Engineer: The target is a DUF3107 family protein from an Acidimicrobiia bacterium: MRVRIGLADTGTDVDVDIEDADAFVAELQEAIDSDKSLIWVEDPERGRYAIAVGKIAYVHIEGEQTRSVGLR

The starting nanobody, numbered sequentially along its chain, is: QVQLQESGGGLVQAGGSLRLSCAASGSDFFLNPLGWYRQAPGKQRELLASIILGGGTNYADSVKDRFTISRDNAKNTVYLQINSLKPEDTAVYYCNSHDPPRGDDGYDYWGQGTQVTVSS

Modelled complex:
């Protein structure tokens, strides 16, 4: 699934392909709840990213569907 | 798609406090920026407080030190604690979820609002 991660300080974003979006969201929530400083994101084509949790403004997940809007 | 429902408003004496709640339907509401706004009669809707995914908060100068935004991700709920209330805080208070922009566009989801009335 295509995932866009918006960064707070620069207003930029990072686009990554994530195989299991539900697992990523669960990991992200756990990182927030555990006050972790980093989360790792793995893109099959582009490799691994370390992203500062405190710098994440939003996460947008495009799901598979019959229209342009994602479903969960 | 997210649906938002505010609660916790009411009539309160000046100097009092209220805790507003915004319950979100659907999963993963914390992925979007969340905010509280208010609109008094004859005025434009104004942003009061916001919280981003990573936990950073921002406040309008007019309400900082009196209002506190927080969230409970397990309950899909965002809160606004409003203290030291003044008659000028009388307004309808709205919860907002901002679906992030895609190119030039984004979507804002709004609740129905909850009335806060502060008597002198």

Analyst: Every structure and every effect on binding here comes from computational prediction, not measurement.

Engineer: What do S27Q in CDR1 and G56R in CDR2 do to the nanobody?

Analyst: Predicted affinity increases, making this mutant the current lead. Binder position 27 has no lasting contact as serine or glutamine. Gly56 has none either, but the long, positive Arg56 forms a salt bridge with Asp9 in a target loop. That probably explains the gain, although the substitutions arrive together.

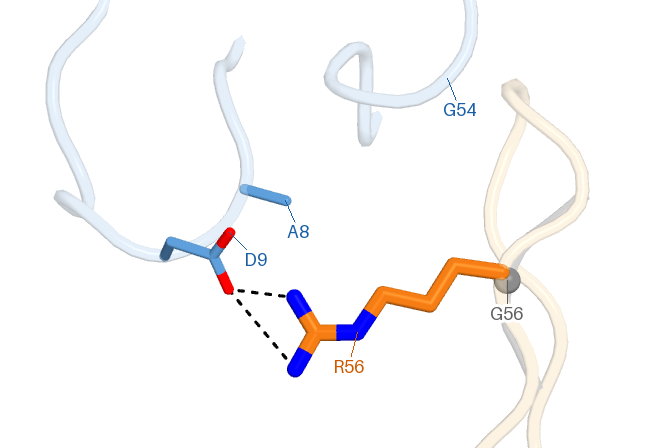
G56R near target Ala8, Asp9 and Gly54, with the old side chain in gray, the new in orange and target residues in blue. The close-ups each come from a single predicted structure, whose polar contacts are dashed; the description keeps to bonds found in a majority of the models.

Engineer: What about L53N with R56H, both in CDR2?

Analyst: Predicted binding is much weaker, and the complex cannot be modelled reliably. In the current lead, binder Leu53 nestles among target Leu28, Ile32, Ile56, Tyr58 and Val59, and its backbone hydrogen-bonds to that of target Ala57. Polar asparagine probably suits this greasy site poorly, while histidine, shorter than arginine and mostly neutral, is unlikely to keep the salt bridge.

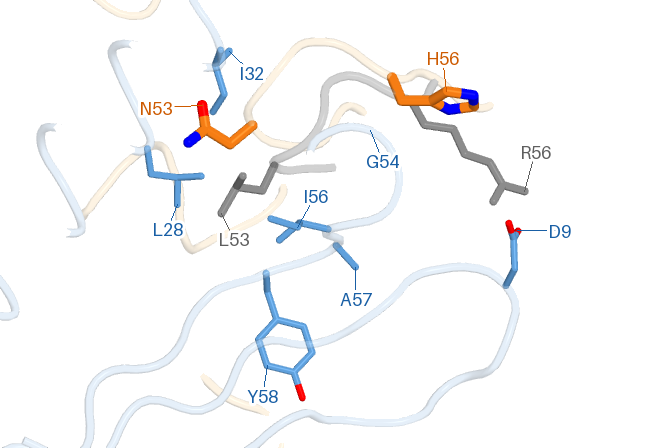
L53N and R56H laid onto the earlier pose, near target Asp9, Leu28, Ile32, Ile56 and Tyr58.

Engineer: And G54A with R56G in the same loop?

Analyst: Predicted affinity drops sharply, with no dependable pose. In the current lead, binder Gly54 makes a backbone hydrogen bond with target Ile56. Glycine allows close approaches and unusual backbone angles, so even a methyl group could interfere. The arginine that pairs with target Asp9 is also removed, so the blame cannot be divided.

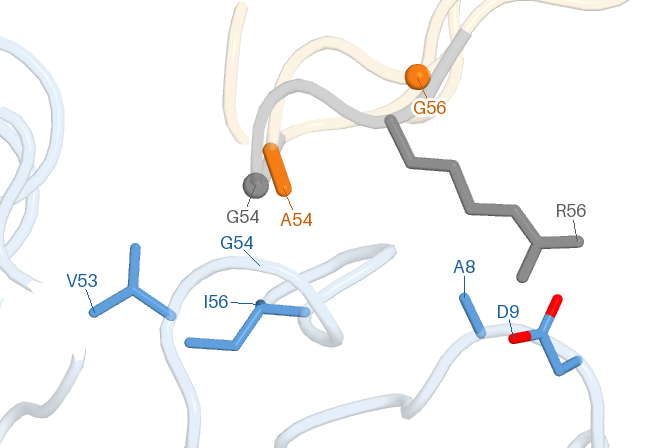
G54A and R56G near target Asp9, Val53, Gly54 and Ile56.

Engineer: How does F29I in CDR1 fare with P101G in CDR3?

Analyst: Predicted binding is stronger, and this becomes the current lead. Binder position 29 makes no persistent contact either way, and Gly101 keeps proline's backbone hydrogen bond to target Arg4. Elsewhere, framework Asn73 now rests against target Gln29 and hydrogen-bonds to target Asp33, while binder Asp28 loosens from target Val25. The nanobody may settle slightly differently, but neither substitution can be credited alone.

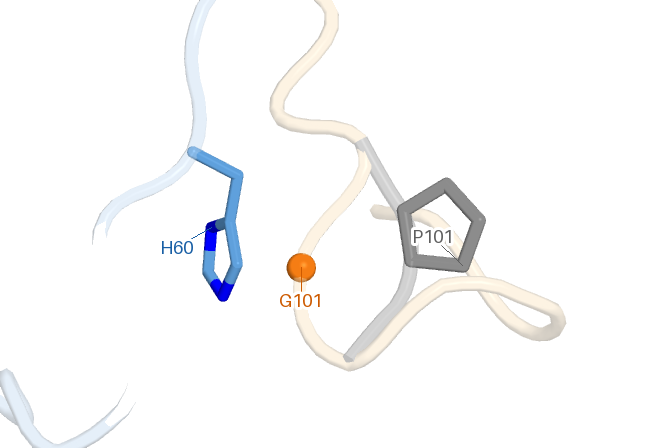
P101G near target His60.

Engineer: Suppose R56G and G101P restore the starting residues at those positions.

Analyst: Predicted affinity decreases. Binder Pro101 keeps the backbone bond to target Arg4, and binder Arg102 gains contact with target His60. However, the salt bridge to target Asp9 disappears, as does the bond from binder Asn73 to target Asp33. Those polar links plausibly outweigh the new contact.

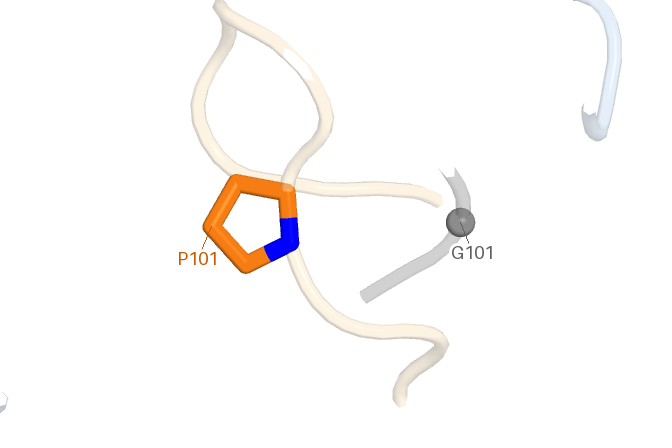
G101P, with the old binder laid onto the new pose and no target residue close enough to draw.

Engineer: What happens with F30M in CDR1 plus D99G and P100K in CDR3?

Analyst: The mutant has far weaker predicted binding. Binder Phe30 covers Val25, Leu28, Gln29 and Ile32 on a target helix, whereas the slimmer methionine keeps only Gln29 and Ile32. Gly99 loses aspartate's faint contact with target His60, and Lys100 merely grazes that histidine, giving up proline's packing against target Tyr58. The hydrogen bonds to target Asp33 and Arg4 also go, so the damage seems widely spread.

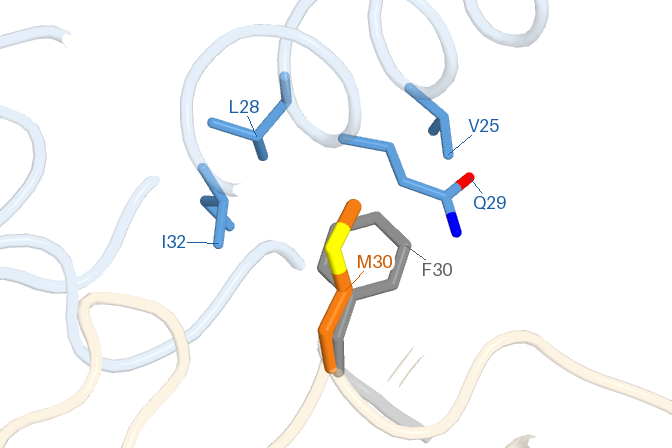
F30M beside target Val25, Leu28, Gln29 and Ile32.

Engineer: What do Q27A and L31F do in CDR1?

Analyst: They lower predicted affinity. Binder position 27 still has no stable contact. Phe31 retains leucine's packing and backbone hydrogen bond with target Val59, and adds contact with target Val25. But binder Phe30 loses Val25, binder Leu53 loses target Ile32, and binder Asn73 trades packing against target Gln29 for a hydrogen bond to it. The larger ring may be displacing its neighbors.

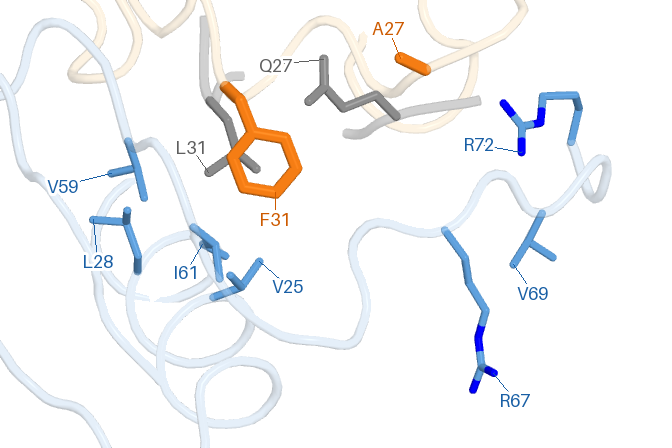
L31F and Q27A, with target residues including Val25, Leu28, Val59 and Ile61.

Engineer: And P100L with G101D in CDR3?

Analyst: Predicted binding is weaker. Binder Leu100 keeps proline's contact with target Tyr58 and adds a backbone hydrogen bond to target His60. Asp101 also touches and hydrogen-bonds to His60, but loses glycine's bond to target Arg4, and binder Asn73 lets go of target Asp33. The new bonds apparently fail to compensate.

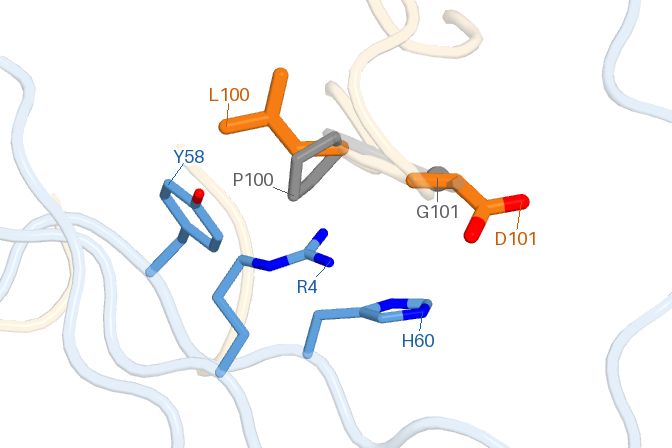
G101D and P100L near target Arg4, Tyr58 and His60.

Engineer: What does D28Q in CDR1 do alone?

Analyst: Predicted affinity increases, so this is now the current lead. Binder Asp28 only brushes target Val25, Gln29 and Gly70, and glutamine brushes Val25 and Gln29. These contacts do not explain the gain. Possibly a neutral side chain is easier to accommodate beside the nonpolar valine than a charged one.

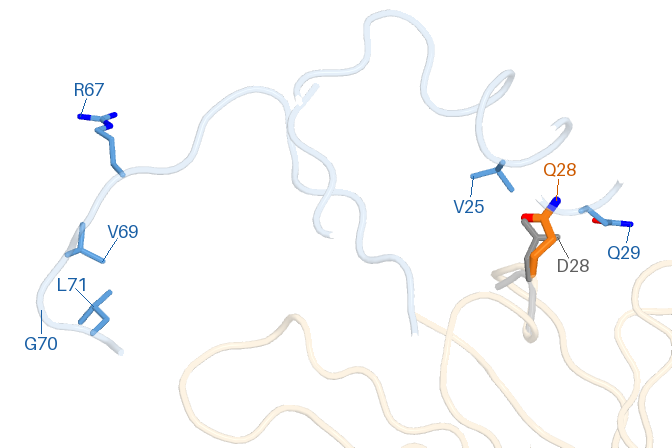
D28Q, with target residues including Val25, Gln29 and Gly70.

Engineer: How about F30Y, G54V and P100A, one in each CDR?

Analyst: Predicted binding weakens greatly, and no trustworthy pose emerges. Tyrosine adds a hydroxyl where binder Phe30 meets a largely hydrophobic helix face. Valine adds branched bulk where binder Gly54 bonds to the backbone of target Ile56, and alanine offers target Tyr58 less surface than Pro100. Any could contribute, though the earlier mutant replacing Gly54 also lost its pose.

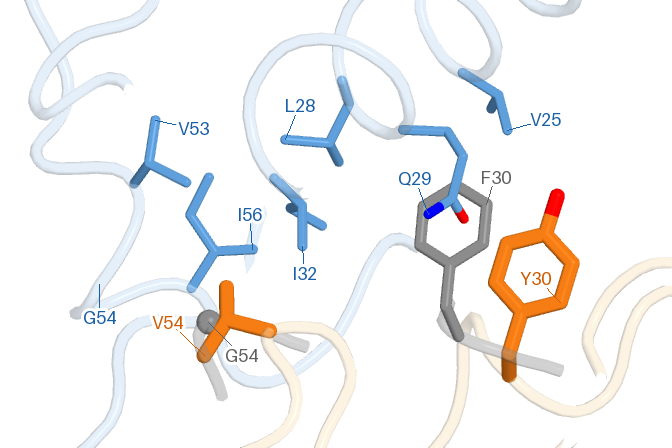
G54V and F30Y, with target residues including Val25, Leu28, Ile32 and Ile56.

Engineer: What follows from P33N in CDR1 and D99P in CDR3?

Analyst: A large fall in predicted affinity, without a credible pose. In the current lead, binder Pro33 lies against target Tyr58, and binder Asp99 hydrogen-bonds to target His60. Asparagine makes the former position polar, while proline removes the carboxylate from the latter and constrains the backbone. Either could unsettle binding along this target strand.

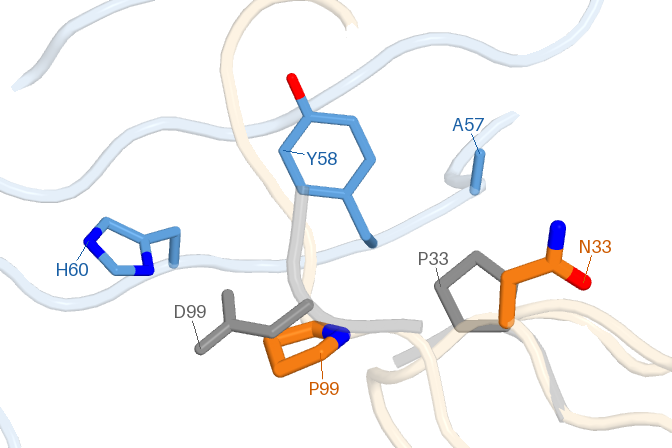
P33N and D99P laid onto the earlier pose, beside target Ala57, Tyr58 and His60.

Engineer: And Q28D and F30L in CDR1, together with R56G?

Analyst: Predicted binding is much weaker. Binder Leu30, like methionine earlier, keeps target Gln29 and Ile32 but misses Val25 and Leu28, suggesting that phenylalanine's broad ring is needed to span them. Binder Asp28 restores the less favored charge and only skims Val25. Gly56 removes a positive charge near target Lys55 but also the salt bridge to target Asp9, and binder Asn73 loses its bond to target Asp33.

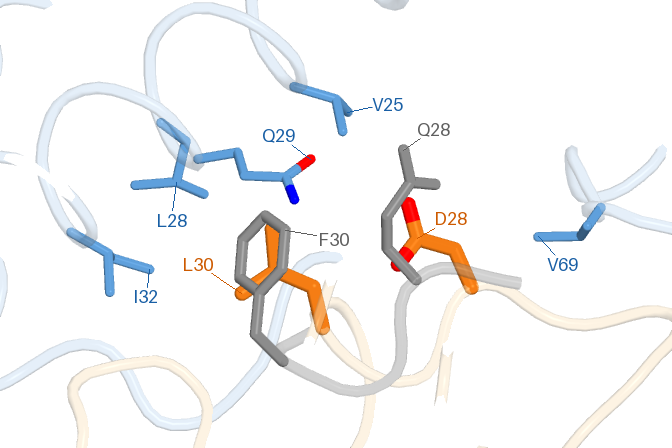
F30L and Q28D near target Val25, Leu28, Gln29 and Ile32.

Engineer: What about L31I, R56F and P100L, across the three CDRs?

Analyst: Predicted affinity decreases steeply, leaving the pose uncertain. In the current lead, binder Leu31 touches target Val25 and Val59 and bonds to the latter's backbone. Isoleucine branches nearer the backbone and might disturb that fit. Phe56 cannot form a salt bridge with target Asp9. Leu100 kept its contact with target Tyr58 in an earlier mutant, so it seems a less likely cause of the lost pose.

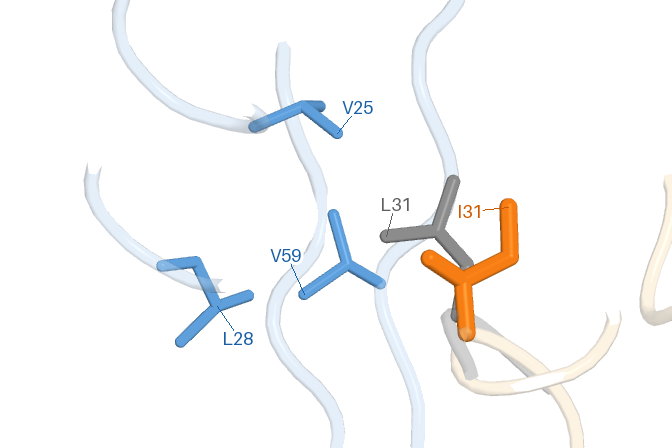
L31I near target Val25, Leu28 and Val59.

Engineer: How do Q28L and P33I in CDR1 fare with D105G in CDR3?

Analyst: Predicted binding is stronger, and this mutant takes over as the current lead. Binder Ile33 sits against target Ala57, whereas proline touched Tyr58. Binder Leu28 stays in light contact with target Val25 and Gln29, and position 105 has no lasting contact before or after. Binder Asp99 and Arg102 both gain packing against target His60. A better fit along the strand is plausible, but no substitution is isolated.

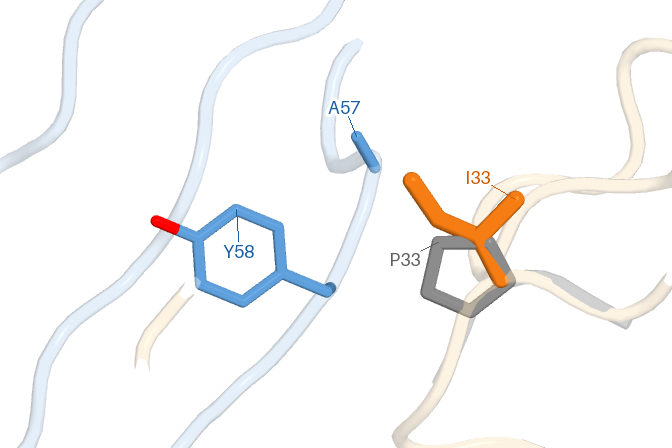
P33I beside target Ala57 and Tyr58.

Engineer: What is the effect of R56Q in CDR2 with D99T and P100S in CDR3?

Analyst: Predicted affinity goes down. Neutral Gln56 loses the salt bridge to target Asp9 and only grazes target Gly54. Binder Thr99 touches target Tyr58 and His60 but lacks aspartate's hydrogen bond, while Ser100 keeps proline's contact with Tyr58. Binder Asn73 loses its bond to target Asp33, and binder Arg102 leaves His60. The retained packing seems unable to replace the polar links.

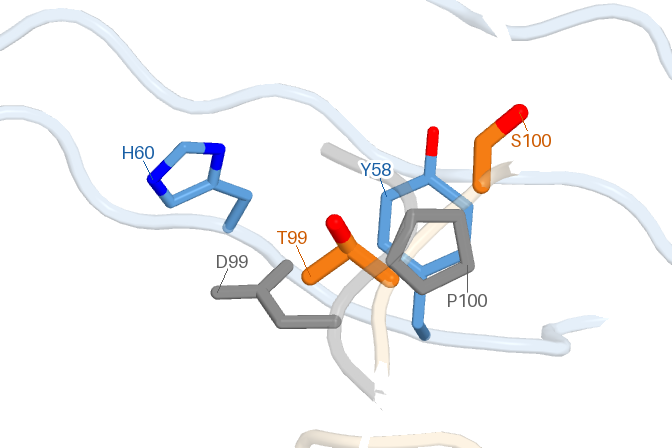
D99T and P100S beside target Tyr58 and His60.

Engineer: And I33W alone in CDR1?

Analyst: Predicted binding is far weaker, with no reliable placement on the target. Binder Ile33 fits against target Ala57, and tryptophan's double ring is probably too large for that space. With nothing else changed, the loss belongs to this substitution.

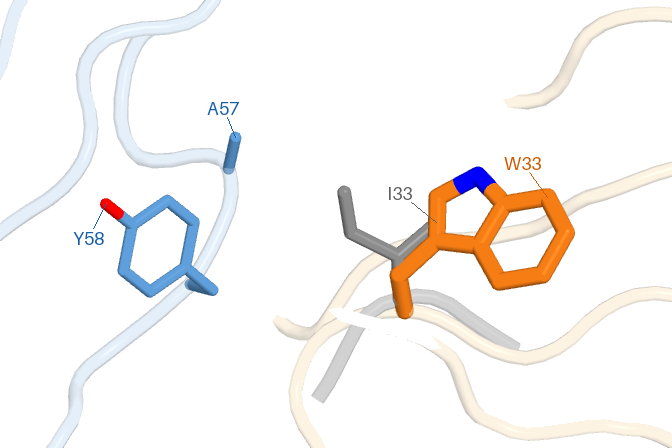
I33W laid onto the earlier pose, beside target Ala57 and Tyr58.

Engineer: Which design comes out best overall?

Analyst: The current lead, carrying S27Q, D28L, F29I, P33I, G56R, P101G and D105G. Its interface is confidently modelled, and its predicted binding is far stronger than at the start. Its sequence is: QVQLQESGGGLVQAGGSLRLSCAASGQLIFLNILGWYRQAPGKQRELLASIILGGRTNYADSVKDRFTISRDNAKNTVYLQINSLKPEDTAVYYCNSHDPGRGDGGYDYWGQGTQVTVSS

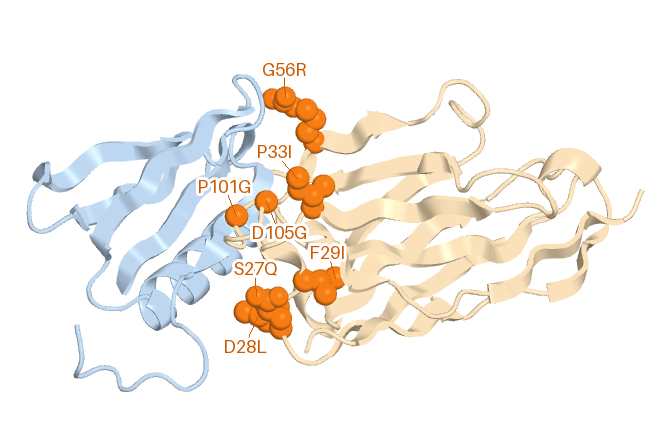
The whole final complex, with the target in pale blue, the binder in pale orange and side chains that differ from the start as orange spheres.

Engineer: What does this target want from a binder?

Analyst: The predictions favor a closely fitted hydrophobic center. Binder Phe30 spans the target helix from Val25 to Ile32, and Leu31 and Leu53 fill the surface between that helix and the strand around Val59. Binder Leu31, Leu53 and Gly54 also hydrogen-bond to the target backbone at Val59, Ala57 and Ile56, respectively. Along that strand, compact nonpolar side chains suit the binder: Ile33 and Ile52 against Ala57, and Pro100 against Tyr58.

Around the center, the predictions favor binder Arg56 pairing with target Asp9, Asn73 bonding to target Asp33, and Asp99 bonding to target His60, with Arg102 alongside.

The clearest things to avoid are tryptophan at binder position 33 and aspartate at 28, where a neutral residue does better. With less certainty, because those substitutions come in combinations, the predictions also disfavor replacing binder Phe30, reshaping Leu31, making Leu53 polar, adding a side chain at Gly54 or giving up Arg56.